# Changing a minibinder against the USP7 MATH domain

The target was the MATH domain of Drosophila melanogaster ubiquitin carboxyl-terminal hydrolase 7 (USP7): ETTFSFTVENVVQLKSQRLSPPVYVRMLPWRIMVIPNDRALGFFLQCNGENDSPTWSCNAIAELRLKCHKPDAQPFTRARIKHLFYSKENDYGYSNFITWQELKDSEKSYVHNNSITLEVHV

The starting binder was an 82-residue helical protein: QKEREEKLEEAFKLHKFIKRKFPDLKEEKKNKKFFEKLEKVLDKKSEEFLELYSSPFFDEEKIRKFMKEMYEVKEKFEKIIQ

Predicted complex (target, then binder):
């Protein structure tokens, strides 16, 4: 059980995938993967993405969280994901985790200094 | 064994297509019983993919059956999300 985070800078101008540095859990590297689309910000969890060996696998349950910068506020989340990670299916998540409209809403306080902070609890 | 790789890749692409859409569609809350059944099928197919991918031996009949089952699932899935 591990929680790690990644701050995405210049999030409003994000045009392509970003991948966090790895965090090792159970001897496997895990990364936050962010993929923008026209309607929404995609948020995925990747496991061992640089290893294409057929010999590893990991069944995991994770919660994907977007930090709210208001004091004591709850993060924005979706239902927990459950996925068998292996080399051919090494990431899983939400293509439409949060719409751009909601992400940019100043009353929601997700964006701070043109950045957001994402967190995974696996 | 070229044929093994091509058929396995085709089956994998179909499975991945459905899996990739599943979390977002599940949040839309259409037909909870269908999604519970689909989740079990997708989990089973993931285990089958891993077994087939890691095996040095090609079983064409298993691959063909898997593909048929995945196309049936895809057709039902598309009808529901219509």
């Amino acid at each position: 059980e591990t929680t790690f985070s990644f701050t995405v800078e210049n999030v409003v101008q994000l045009k392509s995938q970003r991948l966090s540095p790895p965090v090792y859990v159970r001897m496997l590297p895990w990364r936050i993967m962010v993929i923008p689309n026209d309607r929404a910000l995609g948020f995925f969890l990747q496991c061992n993405g640089e290893n294409d060996s057929p010999t590893w696998s990991c069944n995991a349950i994770a919660e994907l969280r977007l930090k709210c910068h208001k004091p004591d506020a709850q993060p924005f989340t979706r239902a927990r994901i459950k996925h068998l990670f292996y080399s051919k299916e090494n990431d899983y998540g939400y293509s439409n985790f949060i719409t751009w409209q909601e992400l940019k809403d100043s009353e929601k306080s997700y964006v701070h200094n043109n950045s957001i902070t994402l967190e995974v609890h696996v | 064994q070229k044929e093994r790789e091509e058929k396995l890749e085709e089956a994998f692409k179909l499975h991945k297509f459905i899996k990739r859409k599943f979390p977002d569609l599940k949040e839309e809350k259409k037909n909870k019983k269908f999604f519970e059944k689909l989740e079990k099928v997708l989990d089973k197919k993931s285990e089958e993919f891993l077994e087939l991918y890691s095996s040095p031996f090609f079983d064409e009949e298993k691959i063909r059956k898997f593909m048929k089952e995945m196309y049936e699932v895809k057709e039902k899935f598309e009808k529901i999300i219509q």

The binder's first helix lay along the target strand from Asp91 to Tyr94, reaching the loop residues Lys88 and Glu89 at one end and Ser95 and Asn96 at the other. Its second helix met the target's Tyr86 and Pro54. All structures and effects described here came from computational prediction, and none was measured.

## Glu61Lys

Glu61, in the binder's third helix, had no lasting contact with the target. Reversing its charge left predicted affinity about the same. The lysine found no partner either, and the change was not kept.

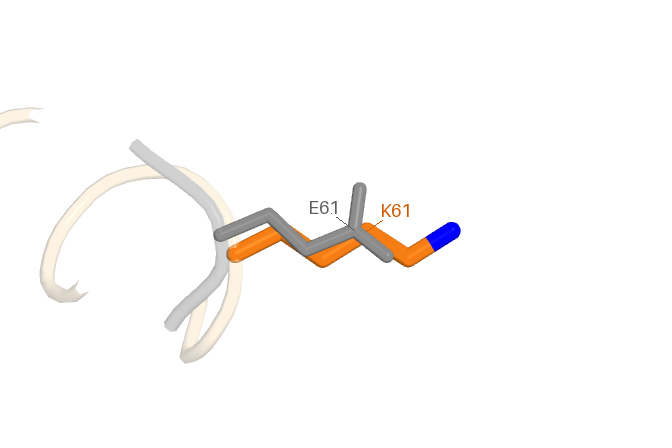
Glu61Lys, with the old side chain in gray and the new in orange; target residues, blue in these close-ups, are too distant to appear. The close-ups each come from a single predicted structure, whose polar contacts are dashed; the text goes by what most predictions agree on, which may be fewer bonds.

## Glu9Phe

Glu9, early in the first helix, formed a salt bridge with the target's Lys88. With phenylalanine there, predicted affinity rose, and this became the best design so far. Phe9 only grazed Lys88, but the binder's Lys16 gained a hydrogen bond to that residue's backbone. The benefit may therefore have been indirect.

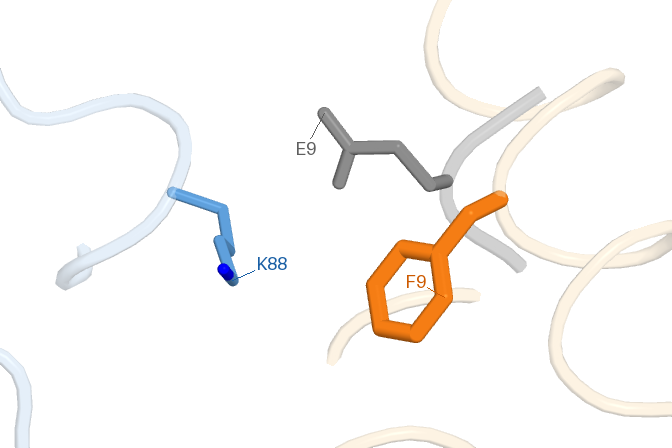
Glu9Phe beside the target's Lys88.

## Arg20Lys/Glu28Leu/Asp43Ser

Arg20, in the first helix, lay against the target's Phe44 and paired with Asp91, while Glu28 in the following loop and Asp43 in the second helix had no regular partners. The variant was expected to be a far weaker binder and was discarded. It could not be placed reliably on the target. Lysine lacks arginine's flat guanidinium group, a possible cause, though the three changes could not be separated.

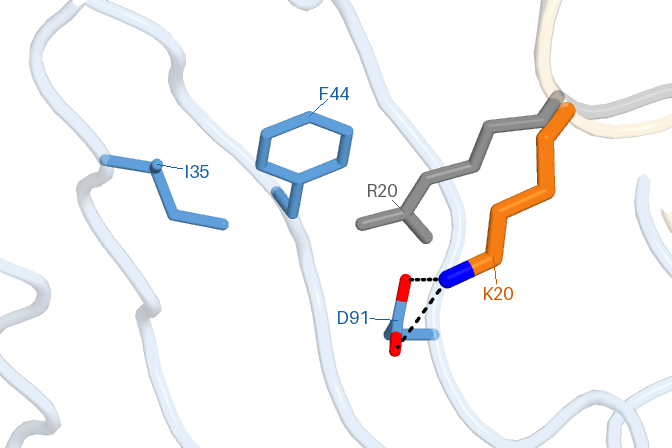
Arg20Lys with the target's Ile35, Phe44 and Asp91.

## Glu28Gln/Phe49Tyr/Tyr53Phe

Glu28 was free of the target. In the second helix, Phe49 rested on the target's Tyr86 and Lys88, and Tyr53 touched Pro54 and Lys88 while hydrogen bonding to the Asp52 backbone. Predicted affinity fell, so the changes were dropped. Both rings kept their packing and Gln28 remained unengaged, but Phe53 had no hydroxyl for Asp52, which may explain part of the loss.

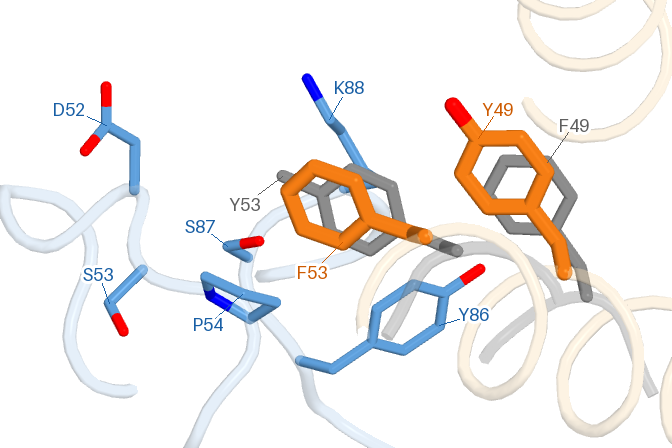
Tyr53Phe and Phe49Tyr near the target's Asp52, Pro54, Tyr86 and Lys88.

## Pro23Ala

Pro23, late in the first helix, sat on the target's Tyr92, Gly93 and Tyr94. Alanine brought a steep fall in predicted affinity and was not kept. No dependable binding arrangement emerged. In this sequence, the proline may have supplied a close fit or a helix shape that its neighbours needed.

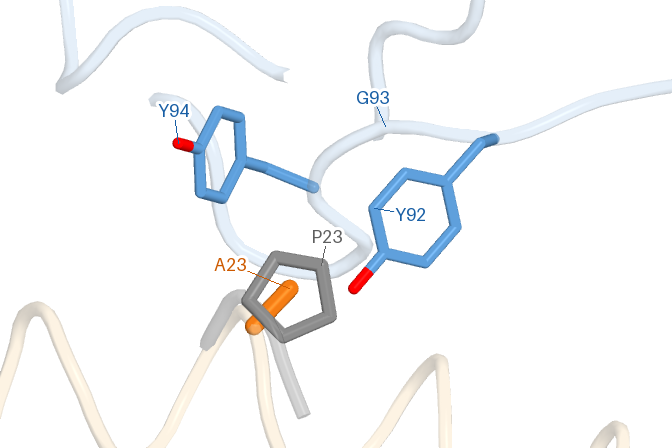
Pro23Ala over the target's Tyr92, Gly93 and Tyr94.

## Pro23Val

The same proline, lying on that stretch of target strand, was next replaced by valine. This variant too was expected to bind far more weakly and was set aside. Its position on the target was uncertain, suggesting that nonpolar bulk alone could not stand in for the ring.

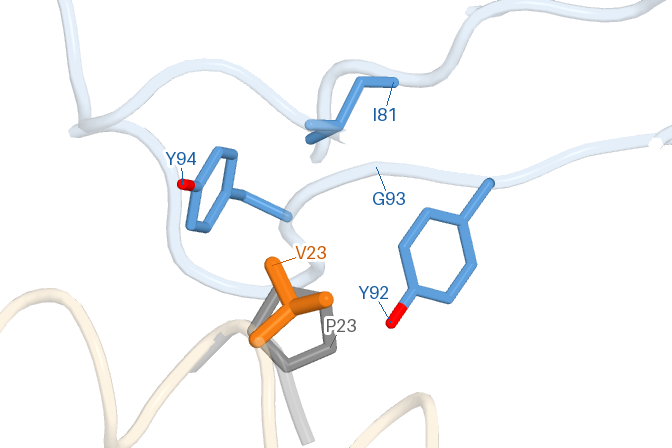
Pro23Val with the target's Ile81, Tyr92, Gly93 and Tyr94.

## Phe12Asp/Tyr53Gly/Ser54Val

Phe12, in the first helix, covered the target's Lys88 and Glu89. Tyr53 contacted the target's Asp52, Pro54 and Lys88, and the binder's Ser54 also touched Pro54. Predicted affinity dropped sharply, and none of the changes was kept. The modelling gave no trustworthy complex. Removing two aromatic rings and putting a carboxylate near Glu89 could each have contributed.

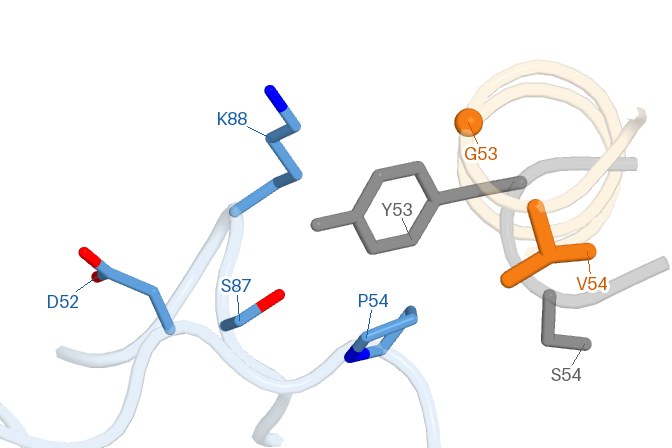
Tyr53Gly and Ser54Val near the target's Asp52, Pro54, Ser87 and Lys88.

## Phe49Leu

Phe49 pressed against the target's Tyr86 and Lys88. With leucine, the design was expected to be a much stronger binder, and it became the best design so far. Leu49 only brushed Tyr86 and Glu89, but the binder's Ser46 and Leu50 now met the target's Leu84, and Asp43 formed a salt bridge with Lys82. Phe12 and Ser46 lost their contacts with Glu89. The smaller side chain probably let the second helix settle onto the target strand.

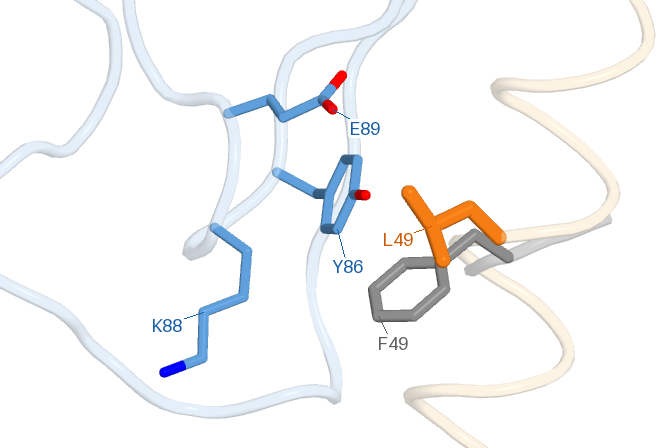
Phe49Leu beside the target's Tyr86, Lys88 and Glu89.

## Arg20Tyr

Arg20 still rested on the target's Phe44 and formed its salt bridge with Asp91. Tyrosine lowered predicted affinity and was not adopted. It lay against the target's His83, Asp91 and Tyr92 and hydrogen bonded to the Asp91 backbone, while the binder's Pro23 lost touch with Gly93. The new contacts apparently did not repay the lost ones here.

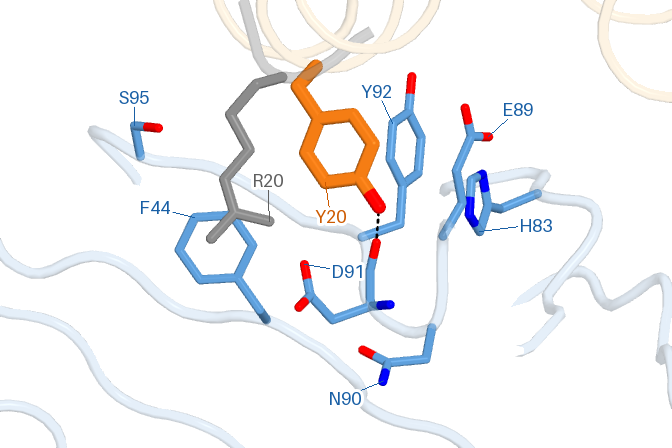
Arg20Tyr among the target's Phe44, His83, Asp91 and Tyr92.

## Glu28Asp

Glu28, in the binder's loop, had no persistent target contact. Shortening it gave a variant expected to be a weaker binder, so glutamate stayed. Asp28 had no partner either. The binder's Lys19 gained contacts with the target's His83 and Tyr92, but Glu27 left Arg78 and Asp43 lost its salt bridge with Lys82, perhaps because the loop shifted.

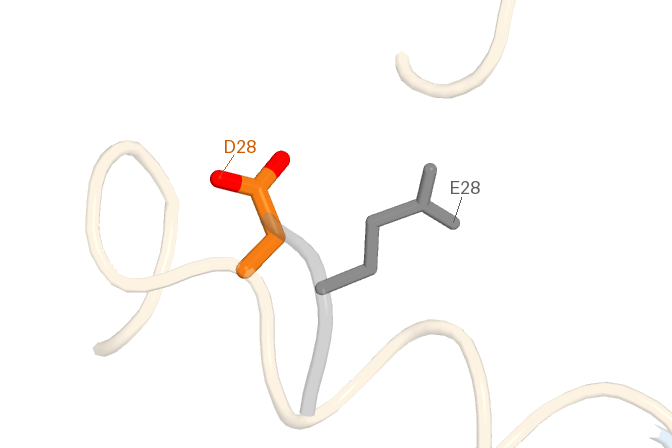
Glu28Asp, with no target residue near enough to be drawn.

## Pro23Ala/Lys26Gln/Glu27Asp

Pro23 sat on the target strand from Tyr92 to Tyr94, Lys26 at the helix end had no steady partner, and Glu27 in the loop touched the target's Arg78 and Tyr94. Predicted affinity rose, making this the best design so far, with all three changes carried forward.

Ala23 retained contact with Tyr92 and Tyr94. Gln26 hydrogen bonded to the Arg80 backbone, Asp27 formed a salt bridge with Arg78 and a hydrogen bond to the Ala79 backbone, and both rested on Ala79. The binder's Lys19 gained a bond to the Lys82 backbone, although Tyr53 and Ser54 lost their bonds to the target's Asp52 and Pro54.

Pro23Ala alone had been very costly. The new polar anchors, or the Leu49 acquired since, may have made proline dispensable, but no single change could be credited.

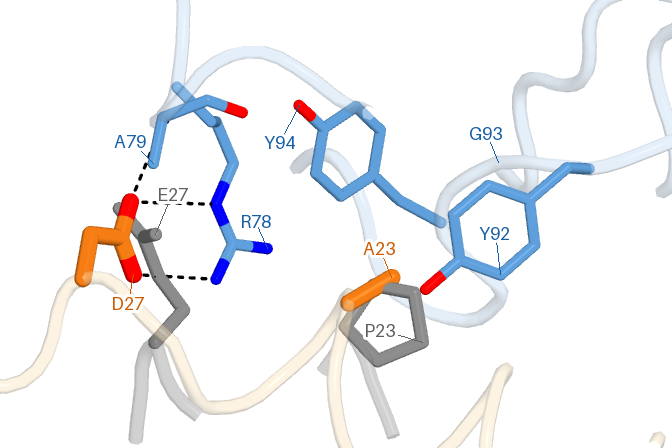
Pro23Ala and Glu27Asp with the target's Arg78, Ala79, Tyr92 and Tyr94.

## Leu49Phe

Leu49 made only glancing contact with the target's Tyr86 and Glu89. Restoring phenylalanine reduced predicted affinity, and leucine was retained. The ring leaned on Tyr86, but the binder's Phe12 lost that residue, His15 no longer packed against Glu89, and Asp24 no longer packed against Asn96. Again, bulk here seemed to disturb the fit elsewhere.

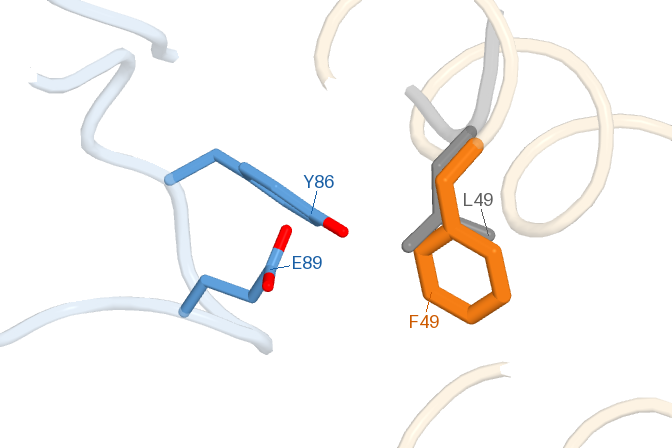
Leu49Phe beside the target's Tyr86 and Glu89.

## Arg20Tyr/Ser46Gly/Glu47Val

Arg20 engaged the target's Phe44 and Asp91. In the second helix, Ser46 lay against the target's Leu84 and Glu47 grazed it. The variant was expected to be a weaker binder and was not kept. Tyr20 hydrogen bonded to Asp91 and met Tyr92 but not Phe44, while Gly46 and Val47 scarcely reached Leu84. Lost packing and glycine's poor helix propensity may both have mattered.

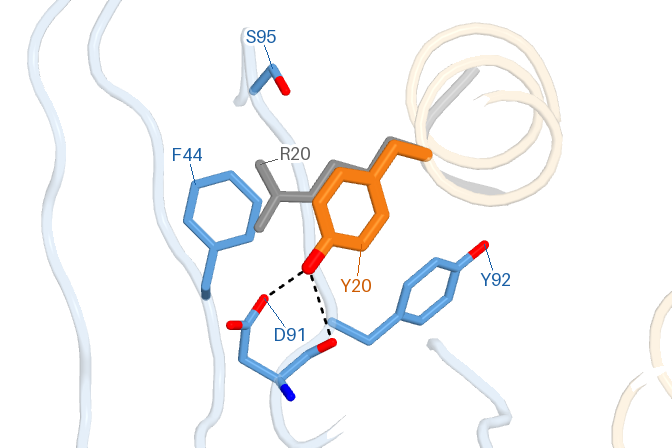
Arg20Tyr with the target's Phe44, Asp91, Tyr92 and Ser95.

## Arg20Tyr/Glu51Ser/Ile81Thr

Arg20, with its Phe44 and Asp91 contacts, was changed alongside the binder's Glu51 in the second helix and Ile81 in the third, neither of which engaged the target. Predicted affinity was essentially unchanged, and the best design so far stood. Ser51 and Thr81 remained unengaged. Tyr20 hydrogen bonded to Asp91 and touched both Tyr92 and Phe44, perhaps reproducing enough of arginine's role.

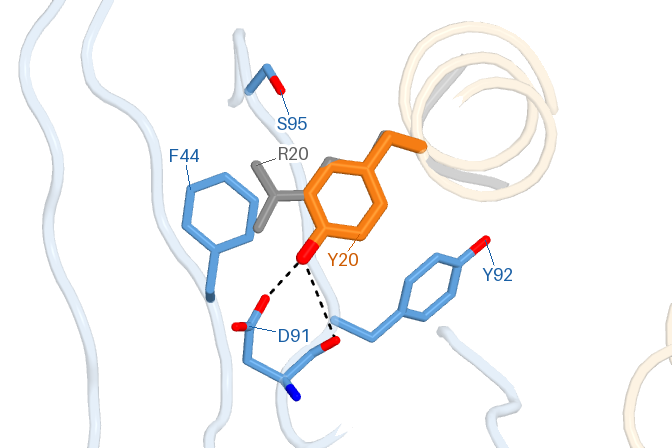
Arg20Tyr near the target's Phe44, Asp91 and Tyr92.

## Phe12Leu/Arg20Tyr/Glu47Val

Phe12 covered the target's Tyr86, Lys88 and Glu89, Arg20 held Phe44 and Asp91, and Glu47 skimmed Leu84. The variant was expected to bind about as well as the best design so far and did not replace it. Leu12 kept Lys88 and Glu89, and Val47 still skimmed Leu84. The binder's Lys16 gained contacts with Lys88 and Glu89, while Tyr53 lost Pro54 and Tyr86. Tyr20 again bonded to Asp91 and reached Phe44, an aromatic contact shared by both Tyr20 variants that maintained predicted affinity.

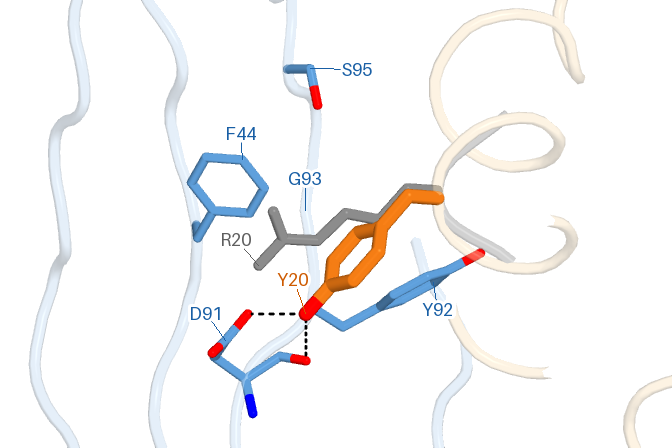
Arg20Tyr with the target's Phe44, Asp91, Tyr92 and Gly93.

## Glu39Pro

Glu39, in the second helix, formed a salt bridge with the target's Arg80. Predicted affinity fell with proline, and the change was dropped. Pro39 made no lasting contact, and the binder's Asp24 lost packing against Tyr94 and Asn96. The missing charge pair and proline's disruption of a helix were both plausible causes.

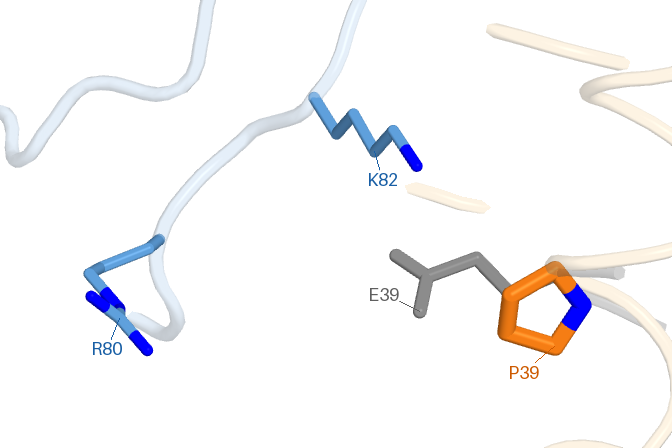
Glu39Pro near the target's Arg80 and Lys82.

## The final design and what the target wants

The best design overall carried Glu9Phe/Pro23Ala/Lys26Gln/Glu27Asp/Phe49Leu. It had a confidently modelled interface and was expected to be a far stronger binder than the start.

Its sequence was: QKEREEKLFEAFKLHKFIKRKFADLQDEKKNKKFFEKLEKVLDKKSEELLELYSSPFFDEEKIRKFMKEMYEVKEKFEKIIQ

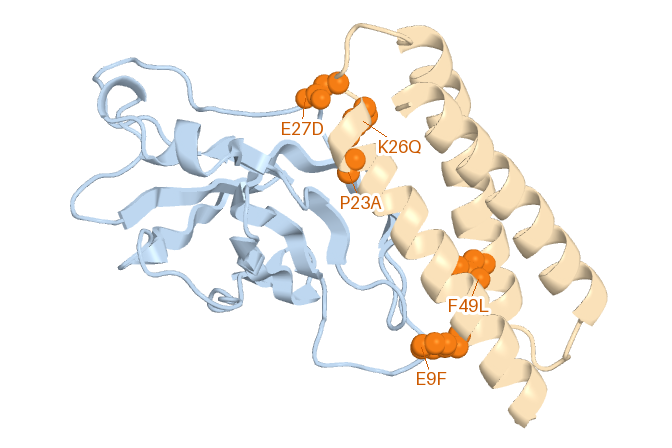
The final complex, with the target pale blue, the binder pale orange and the side chains that differ from the start as orange spheres.

Along the first helix, the predictions favored phenylalanine over glutamate at binder position 9, a nonpolar residue at 12 over the target's Lys88 and Glu89, and arginine at 20 to meet both Phe44 and Asp91. Position 23 suited a compact residue against Tyr92 and Tyr94: proline originally, and alanine only in the later design with Gln26, Asp27 and Leu49. His15, Lys19 and Asp24 supplied hydrogen bonds throughout the stretch from start to final design, though they were never changed directly.

The target's Arg78, Arg80 and Lys82 paired with acids at binder positions 27, 39 and 43, and Gln26 bonded to the Arg80 backbone. On the second helix, the predictions favored leucine at 49, with Ser46 and Leu50 against Leu84 and Tyr53 against Pro54, Tyr86 and Lys88.

They argued against a ring at 49, proline at 39, aspartate at 28, replacing Pro23 on its own in the early design, and stripping the large side chains from 12 and 53 together. Tyrosine at 20 at best matched arginine, and only alongside other changes.